# Changing a minibinder against a SpoVT-AbrB domain-containing protein

The target was a SpoVT-AbrB domain-containing protein from Hyphomicrobiales.

Target sequence: MKTGRPPSWNPVAALGHDVWTDVVPLASKGRIVVPVSVRSRLPWLANQEGGLLGIVETGRFAELLPWEPHGRQAMDAVRRAIDTADATERGELALAAMDRYLRLTSDGAGRTLLPGALVSHLDAEASSCVRVVMRDARLWLWSERQWQAERARRVAWLAEREALP

Starting binder: SKNKAGYYLFLFHLKRYIDYSPSEREAVAKELRDMFEKSVPKFPHYEEVKKLFEEILDGKFKSGKSLLKAFEKIEKLLLS

In silico complex, binder last:
């Protein structure tokens, strides 16, 4: 006889999202290994053609996307921006785009080379690690320090709501 | 004449961010506001676009459908 109780609540399933996160070590030359638990959920990581687009964010994280089509879309947006900018701004805009839209390499075992600009942005040499975050087929790399600060805020926020009548 | 360069970059990033979690959007909110202020000069629909943009950042739109509708309205107003 099946119990009358509904299936156990799974926090990931109950939120309607597939969420995973963990810390990975930063190896020499800026290498990380994206864990198999992430690679099994993100089939686009197995497609090595064109590599990855890394988009550096003002917060201490970056989003990783398949180069095709997202790298092309980013370059199209940059090209349109440069083409319509004042001539005096075009060089600065191009340099800023080089700092924000990074091309990364990754292999079938998840070995991913982070450019020095990205390692610096994530403060990853100091921590010797990178926070890998996956949600609903999207992938981010975070500074572990920044991730822990945001986690603390979320925990405090929830504790306040649980204390309400 | 208007410099549309910033509209294309702002819209590209805003479209990405509607799929972020609220805490991810909060982490970059200053950048998005700065990008908006530098890149979206005043025009007849400026206040309506600004209001919708701020509401997206403030988490007013609770579903992906309502977020997408808000984005599409901003896009239409900026590019019309």
């Amino acid at each position: 006889m099946k119990t009358g109780r509904p299936p156990s609540w799974n926090p990931v399933a109950a939120l309607g999202h597939d969420v995973w996160t963990d810390v990975v070590p930063l190896a020499s030359k800026g290498r990380i290994v994206v864990p198999v638990s992430v690679r099994s959920r993100l089939p686009w990581l197995a497609n090595q053609e064109g590599g990855l687009l890394g988009i550096v964010e003002t917060g201490r994280f970056a989003e990783l996307l398949p180069w095709e089509p997202h790298g092309r879309q980013a370059m199209d947006a940059v090209r349109r921006a440069i083409d319509t900018a004042d001539a005096t701004e075009r060089g600065e805009l191009a340099l800023a785009a080089m700092d924000r839209y990074l091309r990364l390499t990754s292999d079938g075992a998840g070995r991913t080379l982070l450019p020095g600009a990205l390692v610096s942005h994530l403060d990853a040499e100091a921590s010797s690690c990178v926070r890998v975050v996956m949600r609903d087929a999207r992938l981010w790399l975070w500074s572990e320090r920044q991730w822990q600060a945001e986690r603390a805020r979320r925990v405090a926020w929830l504790a306040e709501r649980e204390a309400l009548p | 004449s208007k410099n549309k360069a910033g509209y294309y970059l702002f819209l590209f990033h805003l479209k990405r961010y509607i799929d972020y979690s609220p805490s991810e959007r909060e982490a970059v909110a200053k950048e998005l506001r700065d990008m908006f202020e530098k890149s979206v000069p005043k025009f007849p629909h400026y206040e309506e676009v600004k209001k919708l943009f701020e509401e997206i950042l403030d988490g007013k739109f609770k579903s992906g459908k309502s977020l997408l509708k808000a984005f599409e309205k901003i896009e239409k107003l900026l590019l019309s």

Every structure and outcome here came from computational prediction, and none was measured in an assay.

## 1. Mutant R16→K

The predicted effect of R16→K on binding was detrimental. In the starting design, which was the first baseline, R16 in binder helix 1 lay against the target's I55, formed salt bridges with its E57 and E63, and made a backbone hydrogen bond with its R138. With lysine, the binder could not be placed with confidence. The charge was the same, so the position probably needed arginine's longer reach and broad guanidinium group. R16 stayed.

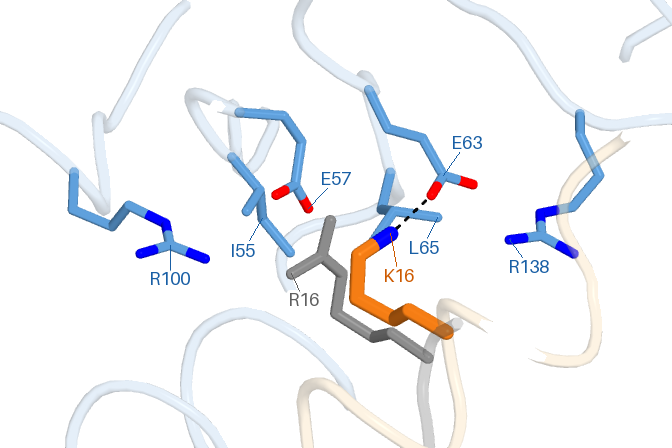
R16→K near target I55, E57, E63, L65, R100 and R138, with the old side chain in gray, the new one in orange and target residues in blue. Each close-up shows one of several predicted models, with close polar atoms joined by dashes; some don't hold up in repeat predictions, and the text doesn't count them.

## 2. Mutant E24→Q

E24→Q was a predicted improvement on the baseline. E24, in binder helix 2, had formed a salt bridge with the target's R135 and touched its W140. Glutamine gave up the bridge and settled against target F61 and W142, while the binder's E31 lost contact with target T58. A neutral amide is easier to shield from water than a carboxylate, which may have suited this aromatic patch. Q24 entered the baseline.

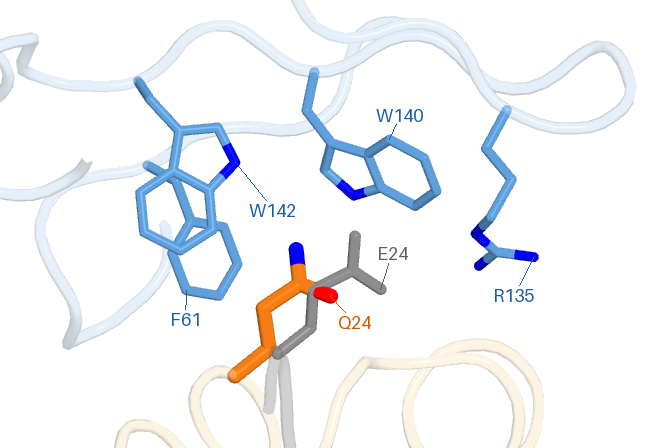
E24→Q with target F61, R135, W140 and W142.

## 3. Mutant A27→F

Relative to the baseline, A27→F made little difference to the predicted association. The alanine in binder helix 2 had only grazed target T58, G59 and F61. Phenylalanine made a backbone hydrogen bond with T58 and reached target G59, F61, Q146 and E150. There was evidently room for a larger residue, but the contacts did not explain why filling it brought no gain. The change was not kept.

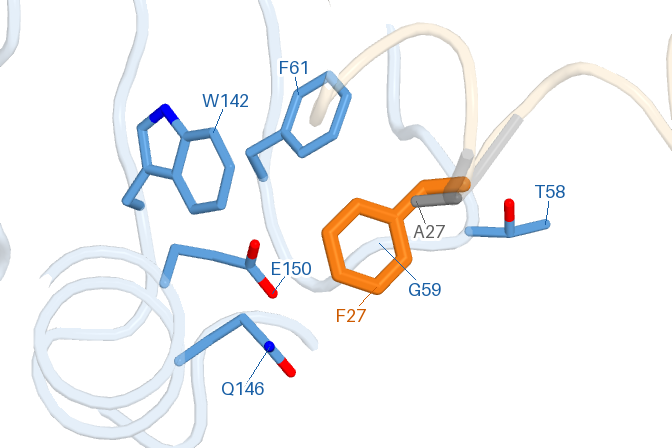
A27→F with target T58, G59, F61, W142, Q146 and E150.

## 4. Mutant H13→L

With H13→L, the binder was predicted to bind far more weakly than the baseline. H13, in binder helix 1, had hydrogen-bonded to the target's R100 and Y101 and rested against the Y101 side chain. The leucine mutant had no reliable docking position. Leucine offers similar bulk but no side-chain hydrogen bonds, so the site probably depended on histidine's flat, polar ring. H13 stayed.

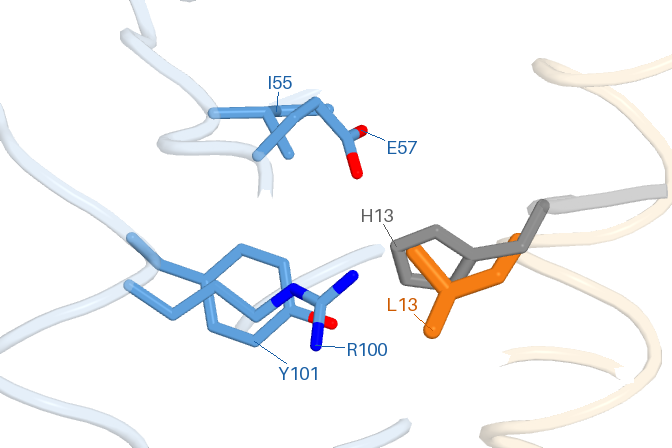
H13→L with target I55, E57, R100 and Y101.

## 5. Mutant E26→R

With E26→R, predicted binding improved. The glutamate in binder helix 2 had made only glancing contact with the target's R153. Arginine formed a salt bridge with target E150, on the same target helix, although it also brought its positive charge close to R153. The new pairing apparently outweighed that repulsion, and removing an acid from the vicinity of E150 may have helped too. R26 joined Q24 in the baseline.

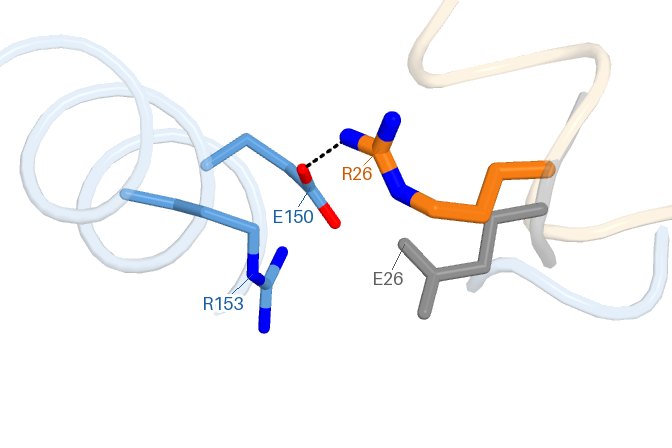
E26→R with target E150 and R153.

## 6. Mutant Y8→M, V28→K

When Y8→M and V28→K were made together, predicted affinity fell sharply. Y8 in binder helix 1 had leaned on the target's A77 and R80, and V28 in helix 2 had sat against its E57 and F61. No trustworthy complex emerged for the mutant, so there were no new contacts to inspect. Methionine removed a flat ring, while lysine put a long, charged chain where a compact hydrophobic one had fitted. Either could have been responsible, and both were dropped.

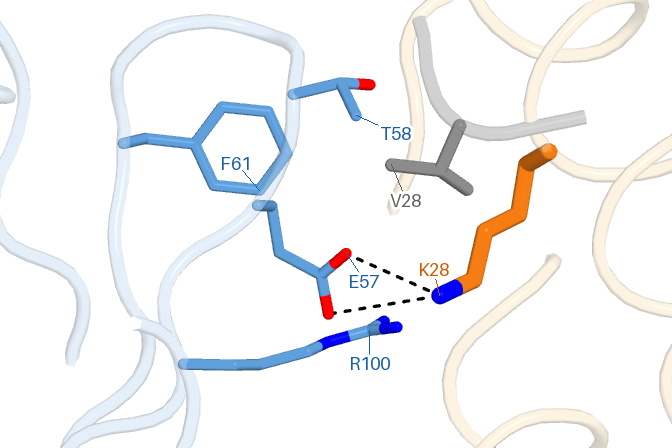
V28→K with target E57, T58, F61 and R100.

## 7. Mutant Y20→I, Q24→G

The predicted effect of Y20→I with Q24→G was strongly detrimental. Y20, in the loop between the binder's first two helices, had hydrogen-bonded to target E57 and lain against E57, F61 and W140. Isoleucine merely brushed target R138. Q24 had met target F61 and W142, whereas glycine held no lasting contact.

The binder also shifted. Its F12 picked up target Q73, but its D19 lost target R135 and R138, and its S23 lost target E150. Both changes took side-chain surface away from the same aromatic patch, which plausibly loosened this end of the interface, though their shares could not be separated. Neither was kept.

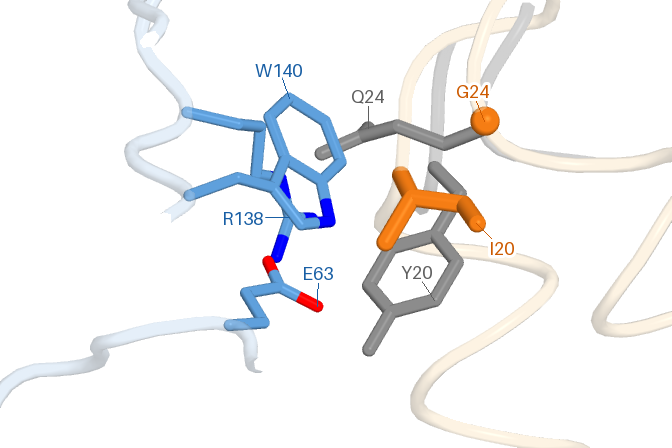
Y20→I and Q24→G, with the old binder laid onto the new pose, near target E63, R138 and W140.

## 8. Mutant A27→L

A27→L was predicted to be a step up from the baseline. Where alanine had scarcely reached the target, leucine made a backbone hydrogen bond with T58 and fitted among target G59, F61, W142, Q146 and E150. The binder's R26 also gained contact with target R153, and its E31 regained target T58.

Phenylalanine had made most of the same contacts without a benefit. Leucine additionally met W142, so its shape may have suited the space between the target's loop, strands and helix better than a rigid ring did. L27 was carried forward.

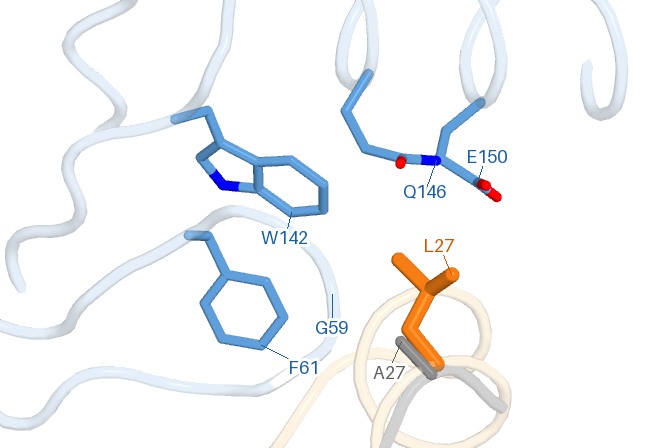
A27→L with target G59, F61, W142, Q146 and E150.

## 9. Mutant S23→K

Relative to the baseline, S23→K weakened the predicted association. The serine in binder helix 2 had rested against target E150. Lysine kept that contact and extended to target W142 and W147, but came close to the positive charge of target R154 and formed no salt bridge with E150. Repulsion, along with an unpaired charge beside the tryptophans, probably cost more than the added contact returned. S23 stayed.

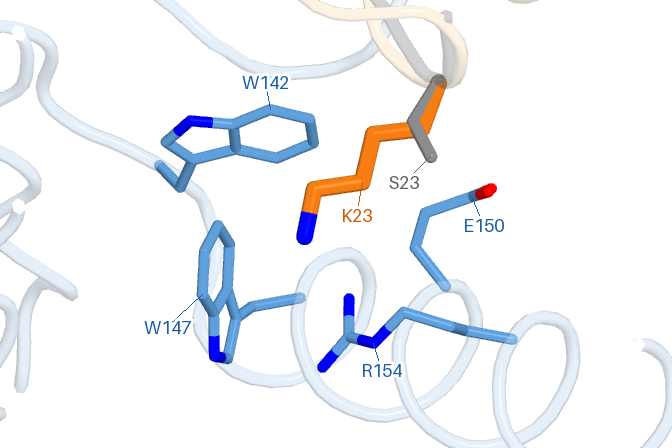
S23→K with target W142, W147, E150 and R154.

## 10. Mutant F12→E, R16→M

The mutant carrying F12→E and R16→M was expected to bind far more weakly than the baseline. These residues sat a turn apart on binder helix 1. F12 had covered target I55 and A74, while R16 had lain along target I55 and L65 and paired with E63. The mutant could not be docked with any certainty. Glutamate put a charge on a nonpolar patch, and methionine could not form a salt bridge. Both were plausible causes, and neither change was kept.

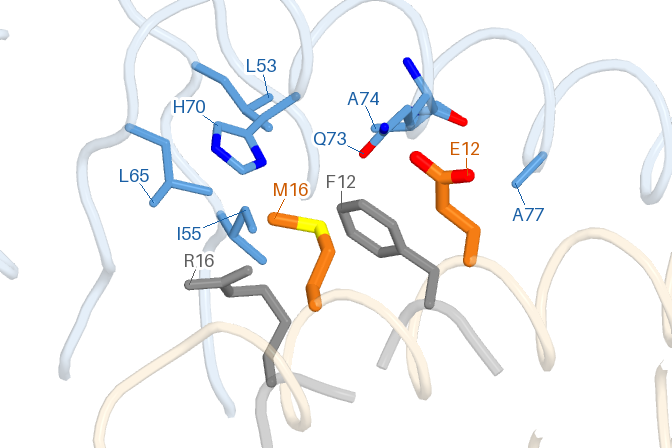
F12→E and R16→M, laid onto the earlier design's pose, with target L53, I55, L65, H70, Q73, A74 and A77.

## 11. Mutant F12→K

With F12→K alone, predicted binding suffered. Lysine left the target's I55 and A74, where phenylalanine had sat, and only skimmed its R100. The binder moved as well: its Y8 lost target A77 and R80, and its L9 lost A77, while its A5 found target E89 and its H13 found target T58. This suggested that the hydrophobic ring helped hold helix 1 in place and that a charged side chain could not take over the job. F12 stayed.

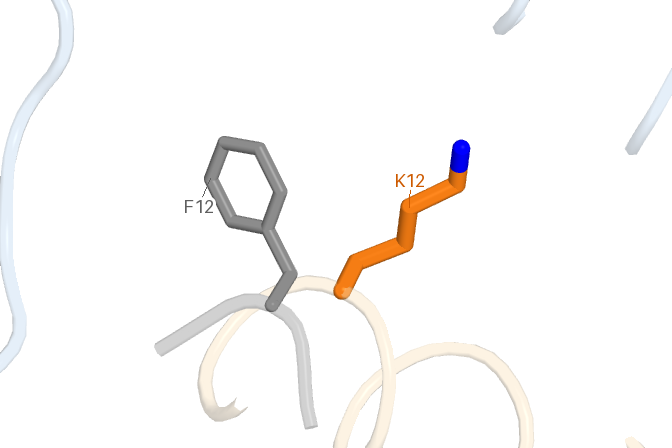
F12→K, with the old binder laid onto the new pose and no target residue close enough to be drawn.

## 12. Mutant Y8→F

When Y8→F was made, predicted affinity was essentially preserved. Tyrosine had touched the target's A77 and R80, and phenylalanine kept the contact with R80. The hydroxyl therefore seemed dispensable. Whether the ring itself was needed remained open, since methionine had been tried only alongside another change. The baseline kept Y8.

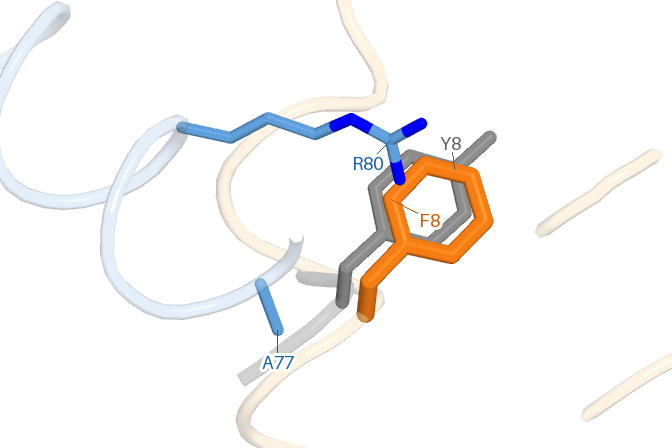
Y8→F with target A77 and R80.

## 13. Mutant L27→V

The predicted effect of L27→V was severely detrimental. Valine still touched target G59 but lost leucine's backbone hydrogen bond with T58 and its contacts with target F61, W142, Q146 and E150.

Shorter reach may not have been the whole story, since the still smaller alanine had been workable here. Valine branches right next to the backbone and is less comfortable in a helix than alanine, leucine or phenylalanine, so it may also have disturbed the local fit. L27 stayed.

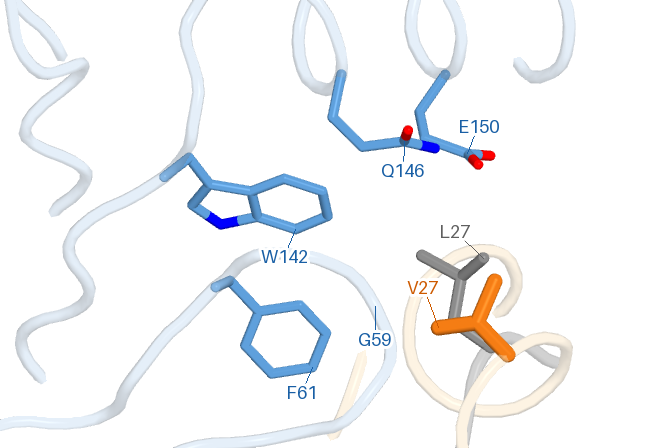
L27→V with target G59, F61, W142, Q146 and E150.

## 14. Mutant R26→Q, E31→M

R26→Q with E31→M was a large predicted regression from the baseline. Glutamine lost R26's salt bridge with target E150 and its contact with R153, and held nothing steadily in their place. Further along binder helix 2, methionine kept E31's contact with target T58 but gave up its salt bridge with target R100. In helix 1, the binder's A5 gained target A81 and its Y8 lost target A77.

The earlier gain from E26→R made the loss of arginine a reasonable suspect, but this mutant could not apportion the effect. Both changes were dropped.

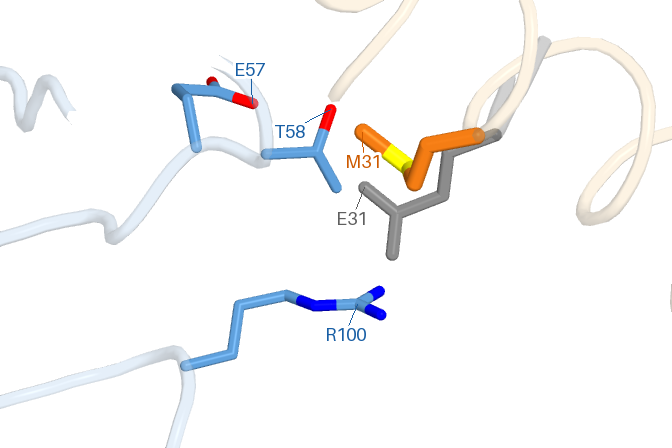
E31→M with target E57, T58 and R100.

## 15. Mutant A5→M

Relative to the baseline, A5→M left the predicted association about the same. Near the start of binder helix 1, alanine had touched target R80, and methionine touched target T84 instead. The binder's L27 also lost target Q146. This looked like an exchange of contacts at the rim, where extra hydrophobic bulk had little to offer. A5 stayed.

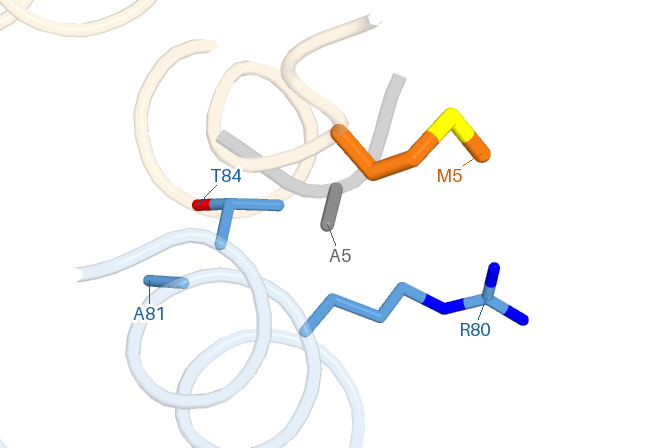
A5→M with target R80, A81 and T84.

## 16. Mutant E31→K

With E31→K, the binder was predicted to bind about as strongly as the baseline. Glutamate had paired with the target's R100 while sitting near its like-charged E57. Lysine reversed the arrangement, pairing with E57 and lying against the like-charged R100, and it still touched target T58. Elsewhere, the binder's R16 regained its backbone hydrogen bond with target R138, and its L27 lost target Q146.

With opposite charges side by side on the target, either binder charge met both attraction and repulsion, which probably explained the tie. E31 stayed.

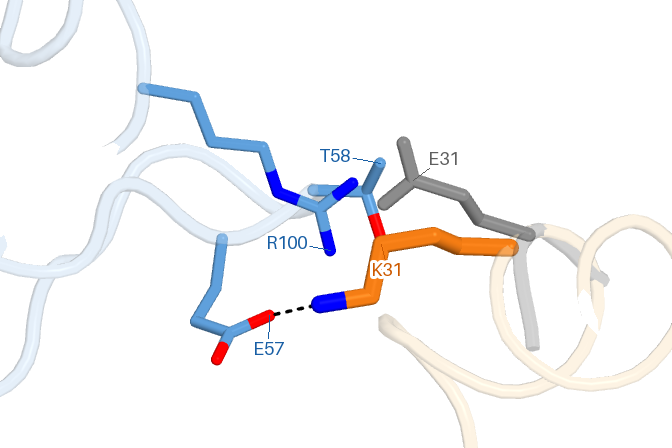
E31→K with target E57, T58 and R100.

## 17. Mutant D19→G, K69→E

With D19→G and K69→E together, predicted binding improved. D19, at the end of binder helix 1, had made a salt bridge with target R138 and a backbone hydrogen bond with target R135. Glycine kept only the latter, while the binder's R16 recovered its backbone hydrogen bond with R138. Position 69, in binder helix 4, had no sustained target contact as either lysine or glutamate.

The contacts did not clearly explain the gain. Glycine may have eased the turn out of helix 1, or the distant charge reversal may have acted indirectly, but neither was tested alone. Both entered the baseline.

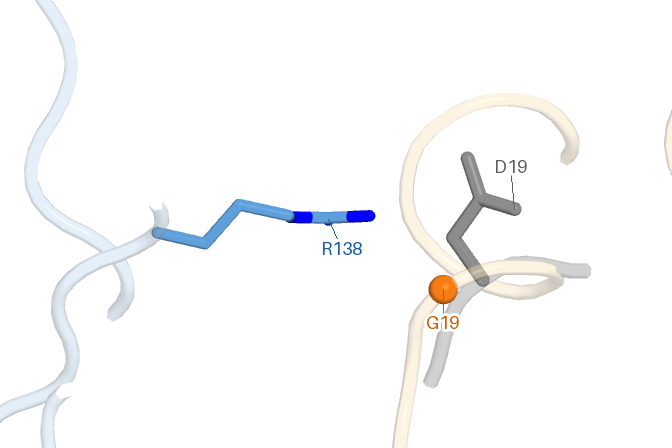
D19→G with target R138.

## 18. Mutant S23→N

When S23→N was made, predicted affinity held roughly steady. Asparagine kept serine's contact with target E150 and added a hydrogen bond to that residue's backbone. Such a bond may simply have replaced one with water. Unlike lysine, this short, neutral side chain brought no charge toward target R154, which may be why it was tolerated. S23 stayed.

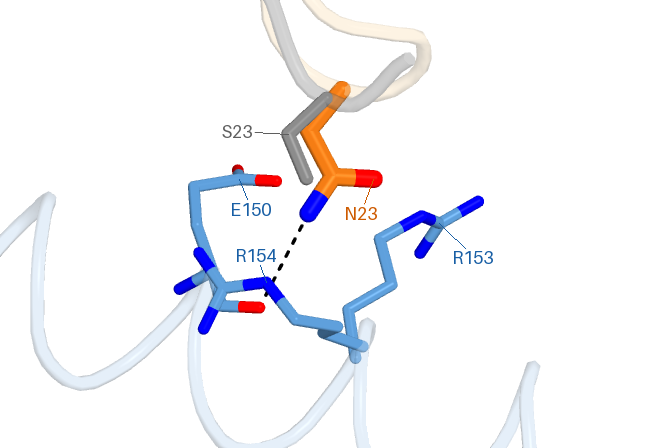
S23→N with target E150, R153 and R154.

## The resulting design

The best design overall was mutant 17, which carried D19→G, E24→Q, E26→R, A27→L and K69→E. Its interface was modelled with confidence, and it was predicted to bind far better than the starting binder.

Final binder: SKNKAGYYLFLFHLKRYIGYSPSQRRLVAKELRDMFEKSVPKFPHYEEVKKLFEEILDGKFKSGKSLLEAFEKIEKLLLS

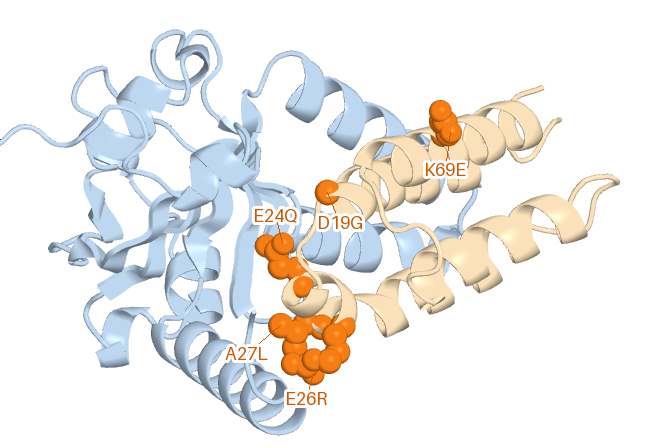
The whole final complex, with the target in pale blue, the binder in pale orange and side chains that differ from the start as orange spheres.

## What the predictions favored against this target

On binder helix 1, the predictions favored keeping three side chains: the hydrophobic F12 over target I55 and A74, the polar ring of H13 at target Y101, and R16 reaching target E63. Even lysine was a poor substitute for that arginine.

The loop and helix 2 supplied the rest of the main interface. The predictions favored a neutral Q24 against target F61, W140 and W142, a positive R26 beside target E150, and leucine at 27 between target G59, W142 and E150. The binder's Y20 and V28, both against target E57 and F61, looked worth keeping, although each was replaced only in a double mutant. G19 and E69 were likewise supported only as a pair.

Binder positions 5, 8, 23 and 31 had some latitude, accepting methionine, phenylalanine, asparagine and lysine respectively without predicted gain. The changes to avoid were a charge at binder position 12, an aliphatic side chain at 13, lysine at 23 near target R154, and valine at 27. Throughout, matching shape and local charge appeared to matter more than simply touching more of the target.